# Mutating a minibinder against a MerR family regulator

The target was a MerR family transcriptional regulator from Lactobacillales.

Target sequence: MKEKEFRRNMAVFPIGSVMKLTDLSARQIRYYEDQELIKPDRNEGNRRMYSLNDMDRLLEIKDYISEGYNIAAIKKNMLNVRRSPRKP

Starting binder: QRRRRRRFEDDPRTLIRALYILIEILRNSDEGDEDKYIPEENKEIIRELIRDFYELIIERLRRR

Computed backbone of the complex, before any changes:
Amino acid sequence: MKEKEFRRNMAVFPIGSVMKLTDLSARQIRYYEDQELIKPDRNEGNRRMYSLNDMDRLLEIKDYISEGYNIAAIKKNMLNVRRSPRKP
Amino acid sequence: QRRRRRRFEDDPRTLIRALYILIEILRNSDEGDEDKYIPEENKEIIRELIRDFYELIIERLRRR
């Protein structure tokens, strides 16, 4: 059953939780959202809510930064995957 | 050459740390702080994620 994969995509984490799990600041997380590298959901109070899949992408961004990529290069590598989510 | 997906729980050190943090997140949920507030329905999903991570740890220990 794919319930575990479904749960990974459920947007259940507020930004404070994401900061703890990824070691990123709120400013960094919102910046990456502005660059369209992640797309969190909004709850009824119009607050951003994140999934584990969003955190995977944040960890990917961190990896690219540590490898010396600038944001333009990161977008080039990551938006192709995100923008066209072709299934295998 | 496309990069393979990386998952949060693939690193064993991150997985154990994540489990601790998830438990702490549930205990520290606070309606007065929107950055930390987690509705009960979302808490249940987080509890299920905790169980998923625990099962992964156990599975990896058995493979040794």
């Amino acid at each position: 059953m794919k319930e575990k994969e479904f749960r990974r995509n459920m947007a259940v984490f507020p930004i404070g939780s994401v900061m703890k799990l990824t070691d990123l600041s709120a400013r960094q997380i919102r910046y990456y959202e502005d660059q369209e590298l992640i797309k969190p959901d909004r709850n009824e109070g119009n607050r951003r809510m994140y999934s584990l899949n969003d955190m995977d992408r944040l960890l990917e961004i961190k990896d690219y930064i540590s490898e010396g990529y600038n944001i333009a290069a990161i977008k080039k590598n990551m938006l192709n995957v995100r923008r066209s989510p072709r299934k295998p | 050459q496309r990069r393979r997906r990386r998952r949060f729980e693939d690193d064993p050190r991150t997985l154990i740390r994540a489990l601790y943090i998830l438990i702490e997140i549930l205990r520290n949920s606070d309606e007065g702080d929107e950055d930390k507030y987690i509705p009960e329905e979302n808490k249940e999903i987080i509890r299920e994620l905790i169980r998923d991570f625990y099962e992964l740890i156990i599975e990896r220990l058995r493979r040794r």

All structures and binding effects here were computed, and experiments might show otherwise.

1. The starting binder served as the first reference, and its second helix received two mutations: isoleucine 46 to valine and phenylalanine 53 to tyrosine. Ile46 lay against target Val12 and Phe13, and Phe53 against target Leu52. With both mutations made, binding was predicted to be comparable, and the reference stood. The new side chains kept the same partners, suggesting that this hydrophobic patch tolerated a missing methyl group and an added hydroxyl.

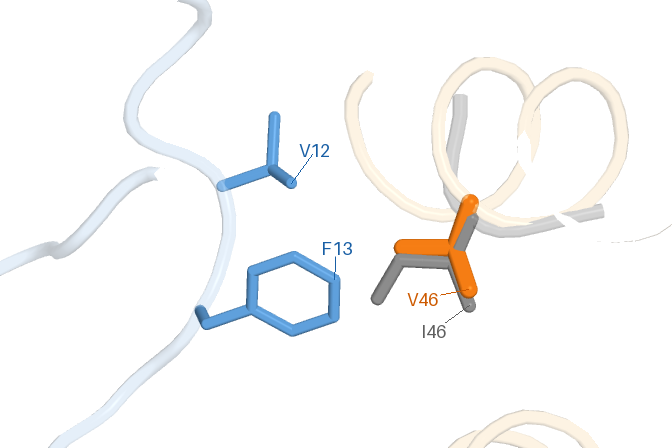
Isoleucine 46 to valine beside target Val12 and Phe13, with the old side chain gray, the new one orange and target residues blue. Throughout, dashed lines are the polar contacts of just the one model drawn; only those that persist from model to model count as bonds in the text.

2. This variant changed arginine 3 to threonine, isoleucine 25 to valine and asparagine 28 to glutamine. Arg3, in the opening loop, touched target Tyr64 and paired with Glu67. In the first helix, Ile25 covered target Ser17 and Leu21, while Asn28 grazed target Lys20. Next to the reference, the variant was predicted to bind worse. Gln28 hydrogen-bonded to target Lys20, but Thr3 had no lasting contact and Val25 reached only Ser17. The lost packing and salt bridge probably outweighed the new bond.

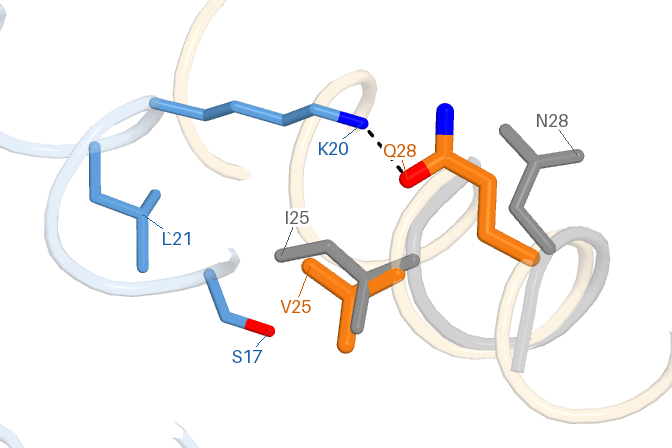
Isoleucine 25 to valine and asparagine 28 to glutamine, with target Ser17, Lys20 and Leu21.

3. The sole mutation was leucine 49 to isoleucine, in the second helix, where leucine met target Arg7, Phe13 and Leu52. Owing to this change, the modelled interaction was reinforced, and the variant became the reference. Ile49 held Phe13 and Leu52 but left Arg7, and binder Arg3 lost its salt bridge. These contacts did not explain the improvement.

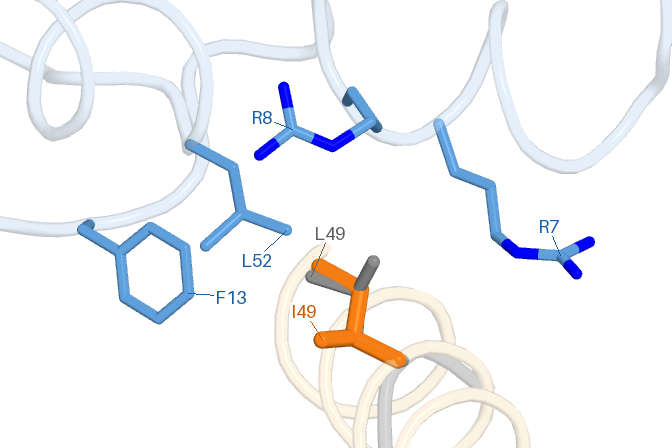
Leucine 49 to isoleucine, with target Arg7, Arg8, Phe13 and Leu52.

4. Glutamine 1 to serine was paired with asparagine 28 to glutamate. Gln1 had no settled partner, and Asn28 only brushed target Lys20. The result was a loss of predicted affinity. Ser1 stayed free, while Glu28 formed a salt bridge with Lys20. Binder Glu34, however, lost its bridge to target Arg47, so the new ion pair may have been a poor exchange.

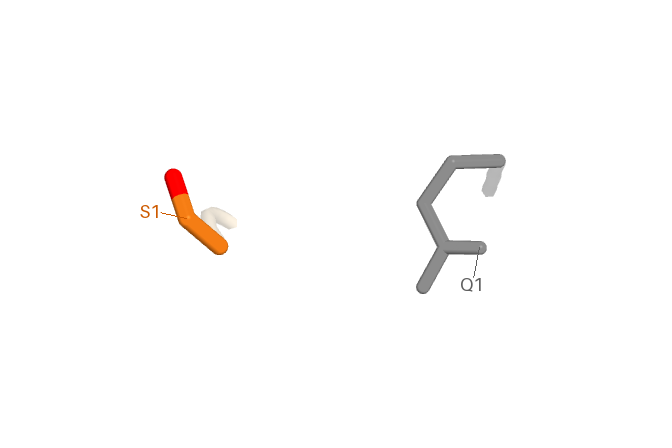
Glutamine 1 to serine, with the old binder laid onto the new pose and no target residue near enough to draw.

5. Each helix took one mutation: isoleucine 21 to tyrosine and isoleucine 45 to methionine. Ile21 rested on target Lys20 and Leu21, and Ile45 on target Met10 and Val12. With these substitutions, binding was expected to be poorer than the reference's. Both positions kept their partners, and Met45 also reached target Arg7. A bulky ring or a flexible chain may have fitted less well than compact isoleucine, but the contacts gave no clear cause.

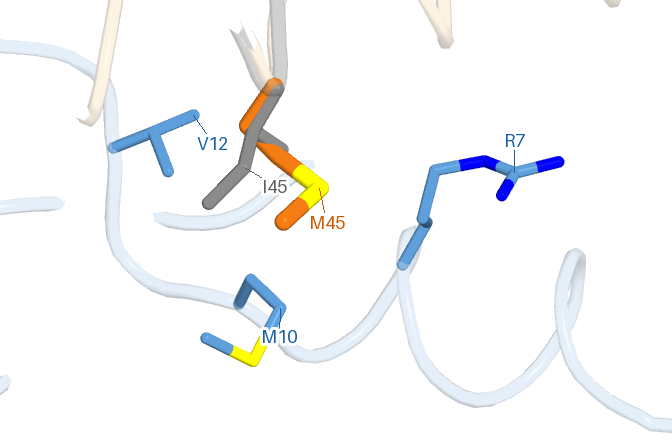
Isoleucine 45 to methionine, with target Arg7, Met10 and Val12.

6. The second helix received asparagine 42 to isoleucine, isoleucine 45 to methionine and aspartate 52 to tyrosine. Asn42 touched target Val12, Ile45 touched target Met10 and Val12, and Asp52 lay against target Lys4 while pairing with Arg7. Compared with the reference, the variant was computed to bind worse. Ile42 made only glancing contacts, Met45 kept its partners, and Tyr52 leaned on target Lys4, Arg7 and Leu52 without a salt bridge. The pose shifted, and binder Ile25 left target Ser17 and Leu21. Losing that packing, or an acid facing basic residues, plausibly contributed.

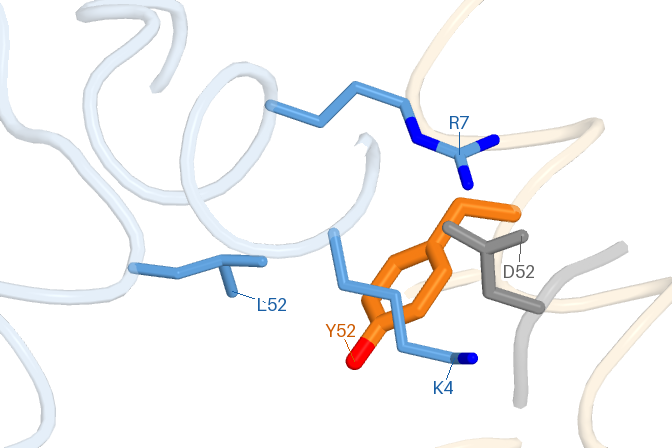
Aspartate 52 to tyrosine, with target Lys4, Arg7 and Leu52.

7. This variant combined arginine 6 to alanine, phenylalanine 8 to leucine and alanine 18 to valine. In the opening loop, Arg6 paired with target Asp63, while Phe8 contacted target Leu21, Met55 and Leu59 and bonded through its backbone to Asp56. Ala18, in the first helix, grazed target Leu21. Together the mutations strengthened the predicted interaction and were carried forward. Leu8 retained Leu59 and the backbone bond, Ala6 brushed target Asp56, and Val18 still only grazed Leu21. Binder Arg5 now met target Glu60. Smaller side chains may have let the loop settle better, although no mutation was tested alone.

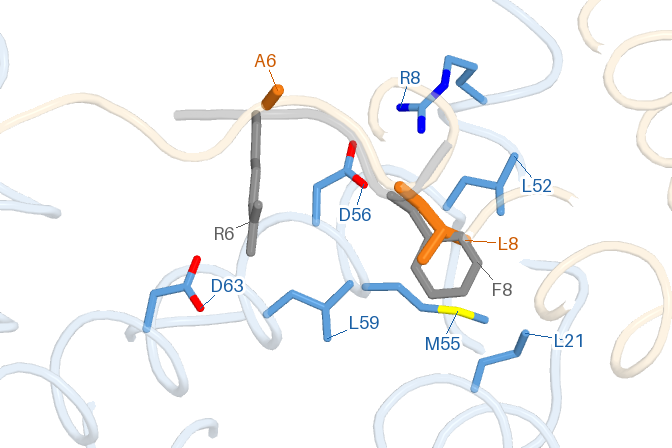
Phenylalanine 8 to leucine and arginine 6 to alanine, with target Arg8, Leu21, Leu52, Met55, Asp56, Leu59 and Asp63.

8. The mutations were isoleucine 25 to alanine, aspartate 35 to glutamine and asparagine 42 to glutamine. Ile25 covered target Ser17 and Leu21, and Asn42 touched target Val12. Asp35, in the loop between the helices, lay on target Ile15 and shared a backbone hydrogen bond with Gly16. Predicted affinity fell below that of the reference. The binder shifted, Ala25 lost contact, and both glutamines merely skimmed the target. The vanished packing and backbone bond had probably helped to hold the pose.

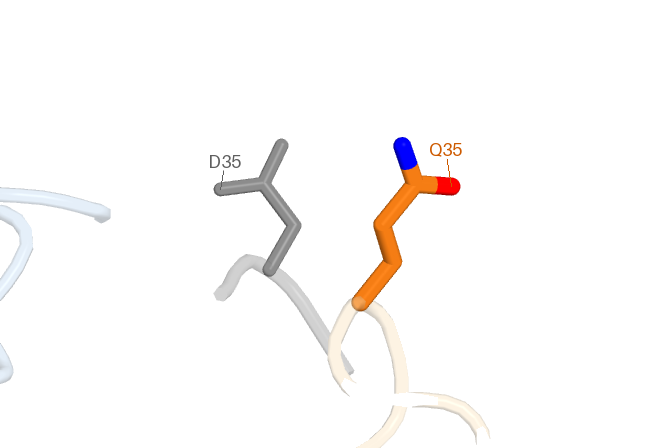
Aspartate 35 to glutamine, with the old binder laid onto the new pose and no target residue near enough to draw.

9. Next came arginine 5 to phenylalanine, lysine 36 to leucine and isoleucine 46 to tyrosine. Arg5 touched target Glu60, Lys36 grazed target Pro14, and Ile46 sat on target Val12 and Phe13. With all three changed, binding was expected to be weaker. Phe5 found no stable partner, Leu36 reached target Gly16 and Lys20, and Tyr46 kept Phe13 while exchanging Val12 for a hydrogen bond to target Ser17. Binder Ile25 slipped from target Leu21 to Lys20, suggesting that the new contacts came at the expense of existing hydrophobic packing.

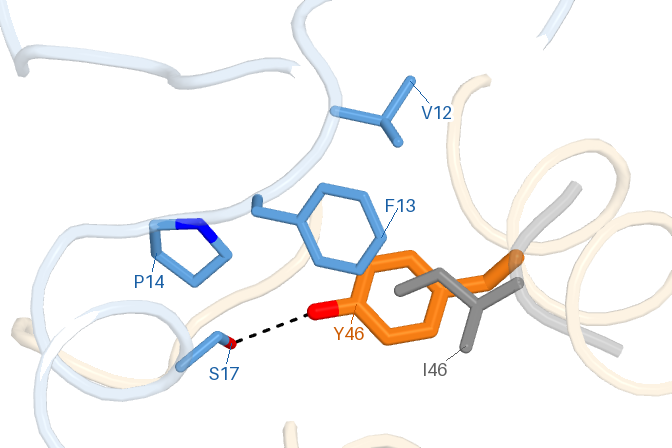
Isoleucine 46 to tyrosine, with target Val12, Phe13, Pro14 and Ser17.

10. Arginine 4 to leucine was combined with isoleucine 46 to valine and phenylalanine 53 to tyrosine. Arg4 had no steady partner, Ile46 touched target Val12 and Phe13, and Phe53 now only grazed target Leu52. The variant was predicted to bind better than the reference and replaced it. Leu4 made no lasting contact, Val46 kept Phe13, and Tyr53 brushed target Arg8 and Leu52. Binder Arg7 moved away from target Glu5 and the like-charged Arg8 to lie on Leu59 and Glu60, its backbone bonding to Asp56. Since the helix mutations had been neutral in variant 1, a loop rearrangement linked to Leu4 was a plausible cause, though the background had also changed.

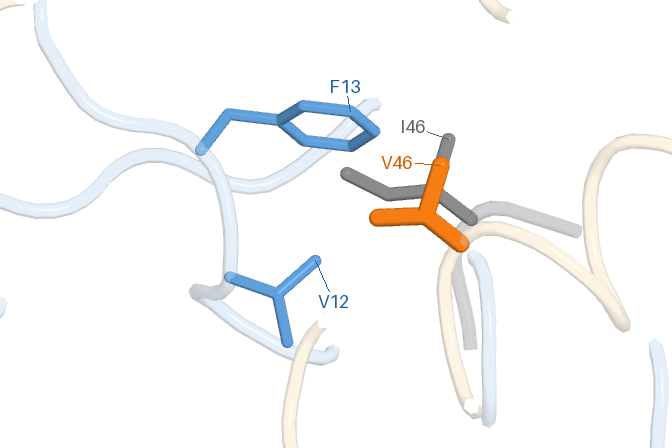
Isoleucine 46 to valine, with target Val12 and Phe13.

11. Isoleucine 38 to valine altered the connecting loop, where Ile38 rested on target Pro14. Because of this mutation, the modelled interaction was undermined. Val38 still touched Pro14, binder Asn42 gained a hydrogen bond to the backbone of target Val12, and binder Arg7 left target Glu60. Isoleucine's extra carbon probably covered the proline ring more fully.

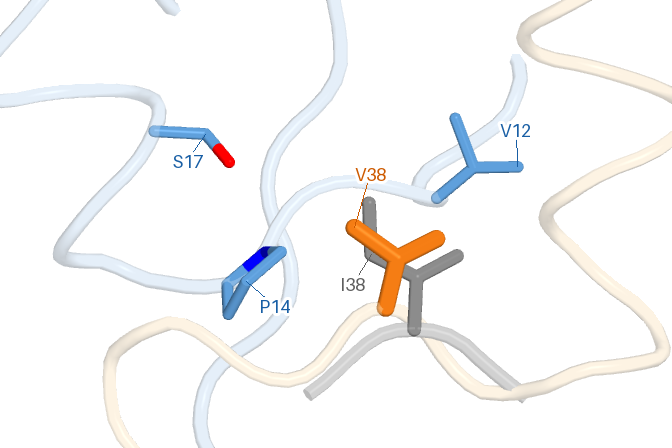
Isoleucine 38 to valine, with target Val12, Pro14 and Ser17.

12. This variant carried arginine 7 to leucine, isoleucine 25 to threonine and glutamate 48 to isoleucine. Binder Arg7 bonded to target Asp56, lay along Leu59 and Glu60, and paired with Asp63. Ile25 covered target Ser17 and Leu21, and Glu48, in the second helix, paired with the target's own Arg7. The outcome was a predicted loss of affinity. Leu7 kept only Leu59 and the backbone bond, Thr25 hydrogen-bonded to Ser17 but left Leu21, and Ile48 touched target Arg7 without balancing its charge. Lost salt bridges and reduced hydrophobic cover could each have mattered.

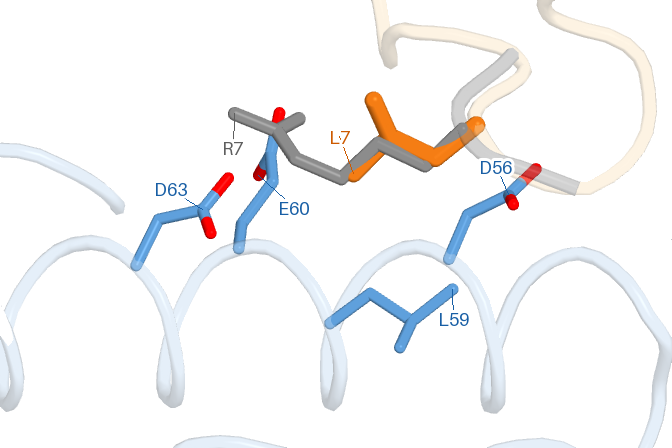
Arginine 7 to leucine, with target Asp56, Leu59, Glu60 and Asp63.

13. The changes were alanine 6 to leucine, tyrosine 37 to asparagine and isoleucine 49 to valine. Ala6 grazed target Arg8 and Asp56, loop residue Tyr37 grazed target Pro14, and Ile49 by now contacted target Arg7, Phe13 and Leu52. With these mutations, binding was expected to be far poorer. Leu6 and Asn37 made only faint contacts, Val49 retained just target Arg7, and binder Arg7 lost target Leu59, Glu60 and Asp63. Loosening the helix and the opening loop together may explain so large a drop.

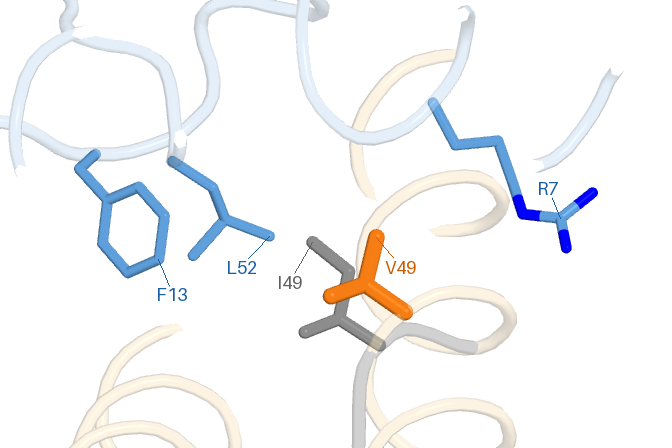
Isoleucine 49 to valine, with target Arg7, Phe13 and Leu52.

14. Proline 12 to leucine, in the first helix, accompanied arginine 64 to glutamine, at the chain's end. Neither old residue had a steady target contact. Set beside the reference, the variant was computed to bind better, and it became the new reference. Neither replacement engaged the target, so direct contacts offered no explanation. An effect on the helix or on overall charge was possible.

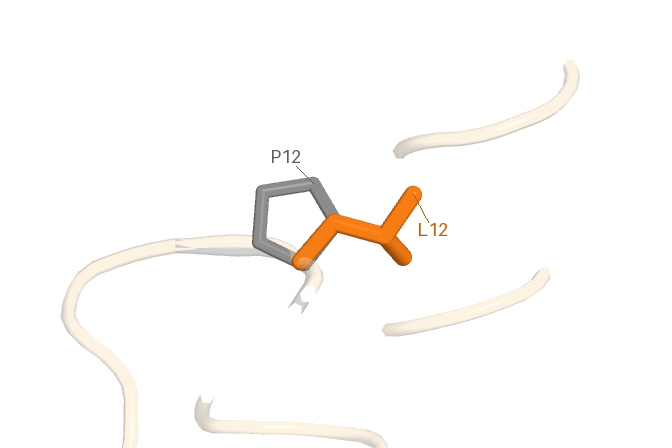
Proline 12 to leucine, with no target residue near enough to draw.

15. Glutamine 1 to serine was tried with tyrosine 54 to glutamate. Gln1 brushed target Asn80, and Tyr54, in the second helix, had no settled partner. The predicted strength of the interaction was essentially undisturbed, and the reference was kept. Neither new residue held the target, consistent with both positions being peripheral. Elsewhere, binder Ile21 gained target Lys20, while Leu4 lost a contact with target Arg57 that it made in the reference.

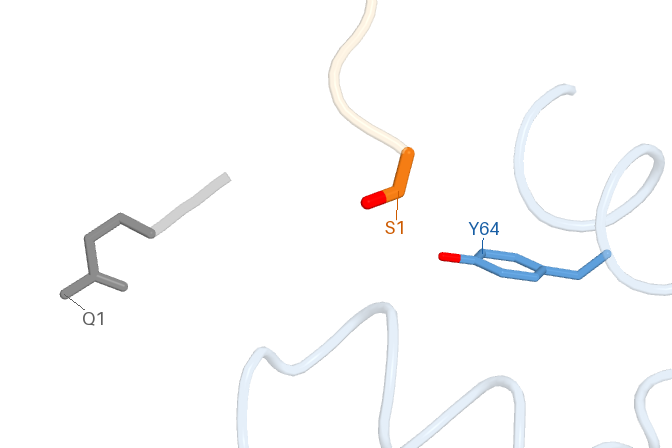
Glutamine 1 to serine, with target Tyr64 and the old binder laid onto the new pose.

16. Isoleucine 49 to asparagine placed a polar group where Ile49 met target Arg7, Phe13 and Leu52. Predicted affinity was about level, leaving the reference in place. Asn49 kept only Leu52, and binder Leu4 left target Asn53, Asp56 and Arg57. A new hydrogen bond from binder Tyr53 to target Arg8, and contact between binder Ile21 and target Lys20, may have compensated. Hydrophobic bulk alone thus did not account for the results at position 49.

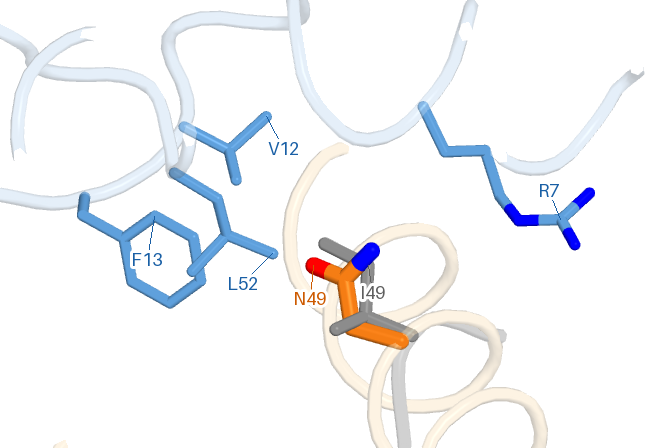
Isoleucine 49 to asparagine, with target Arg7, Val12, Phe13 and Leu52.

17. Alanine 6 to methionine lengthened a loop residue that lightly touched target Arg8 and Asp56. With this mutation, binding was expected to be comparable, and the reference stayed. Met6 lay against target Arg8, but ordering a flexible side chain may have cost as much as the contact returned.

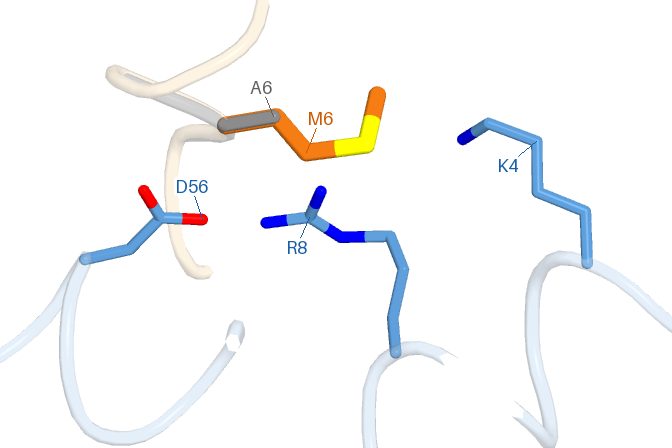
Alanine 6 to methionine, with target Lys4, Arg8 and Asp56.

The best design was variant 14, which also carried the mutations of variants 3, 7 and 10. It was predicted to bind far better than the starting binder, and its interface was modelled with confidence.

Final binder: QRRLRARLEDDLRTLIRVLYILIEILRNSDEGDEDKYIPEENKEIVREIIRDYYELIIERLRRQ

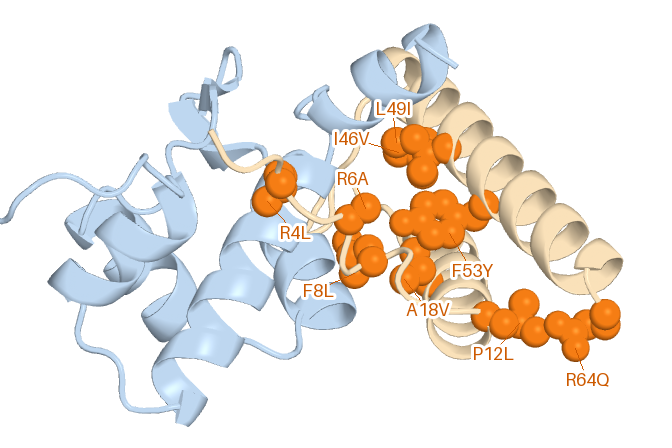
The final complex, with the target pale blue, the binder pale orange and side chains that differ from the start as orange spheres.

The predictions favored aliphatic side chains over the target's hydrophobic surface. Binder Val18, Ile21 and Ile25 gathered around target Leu21; binder Leu22, Val46 and Ile49 around target Phe13; Ile38 on target Pro14; and Ile45 on target Met10 and Val12. Single mutations supported isoleucine over valine at position 38 and over leucine at 49, although asparagine was tolerated there.

Around this core, the favored design matched the target's charges. Binder Glu48 and Asp52 faced target Arg7, Glu9 faced target Lys4 and Arg8, Glu34 faced target Arg47, and binder Arg7 faced target Asp63. Backbone hydrogen bonds tied binder Asp35 to target Gly16 and binder positions 7 and 8 to target Asp56, with leucines at 4 and 8 packing nearby.

The predictions disfavored variants that shrank Ile25, removed the charges at 7, 48 or 52, replaced Asn28, Asp35 or Asn42, or introduced methionine at 45 or tyrosine at 21 or 46. Those mutations always came with others, so their individual costs remained uncertain. Added contacts seldom improved predicted binding when the established hydrophobic packing was disturbed.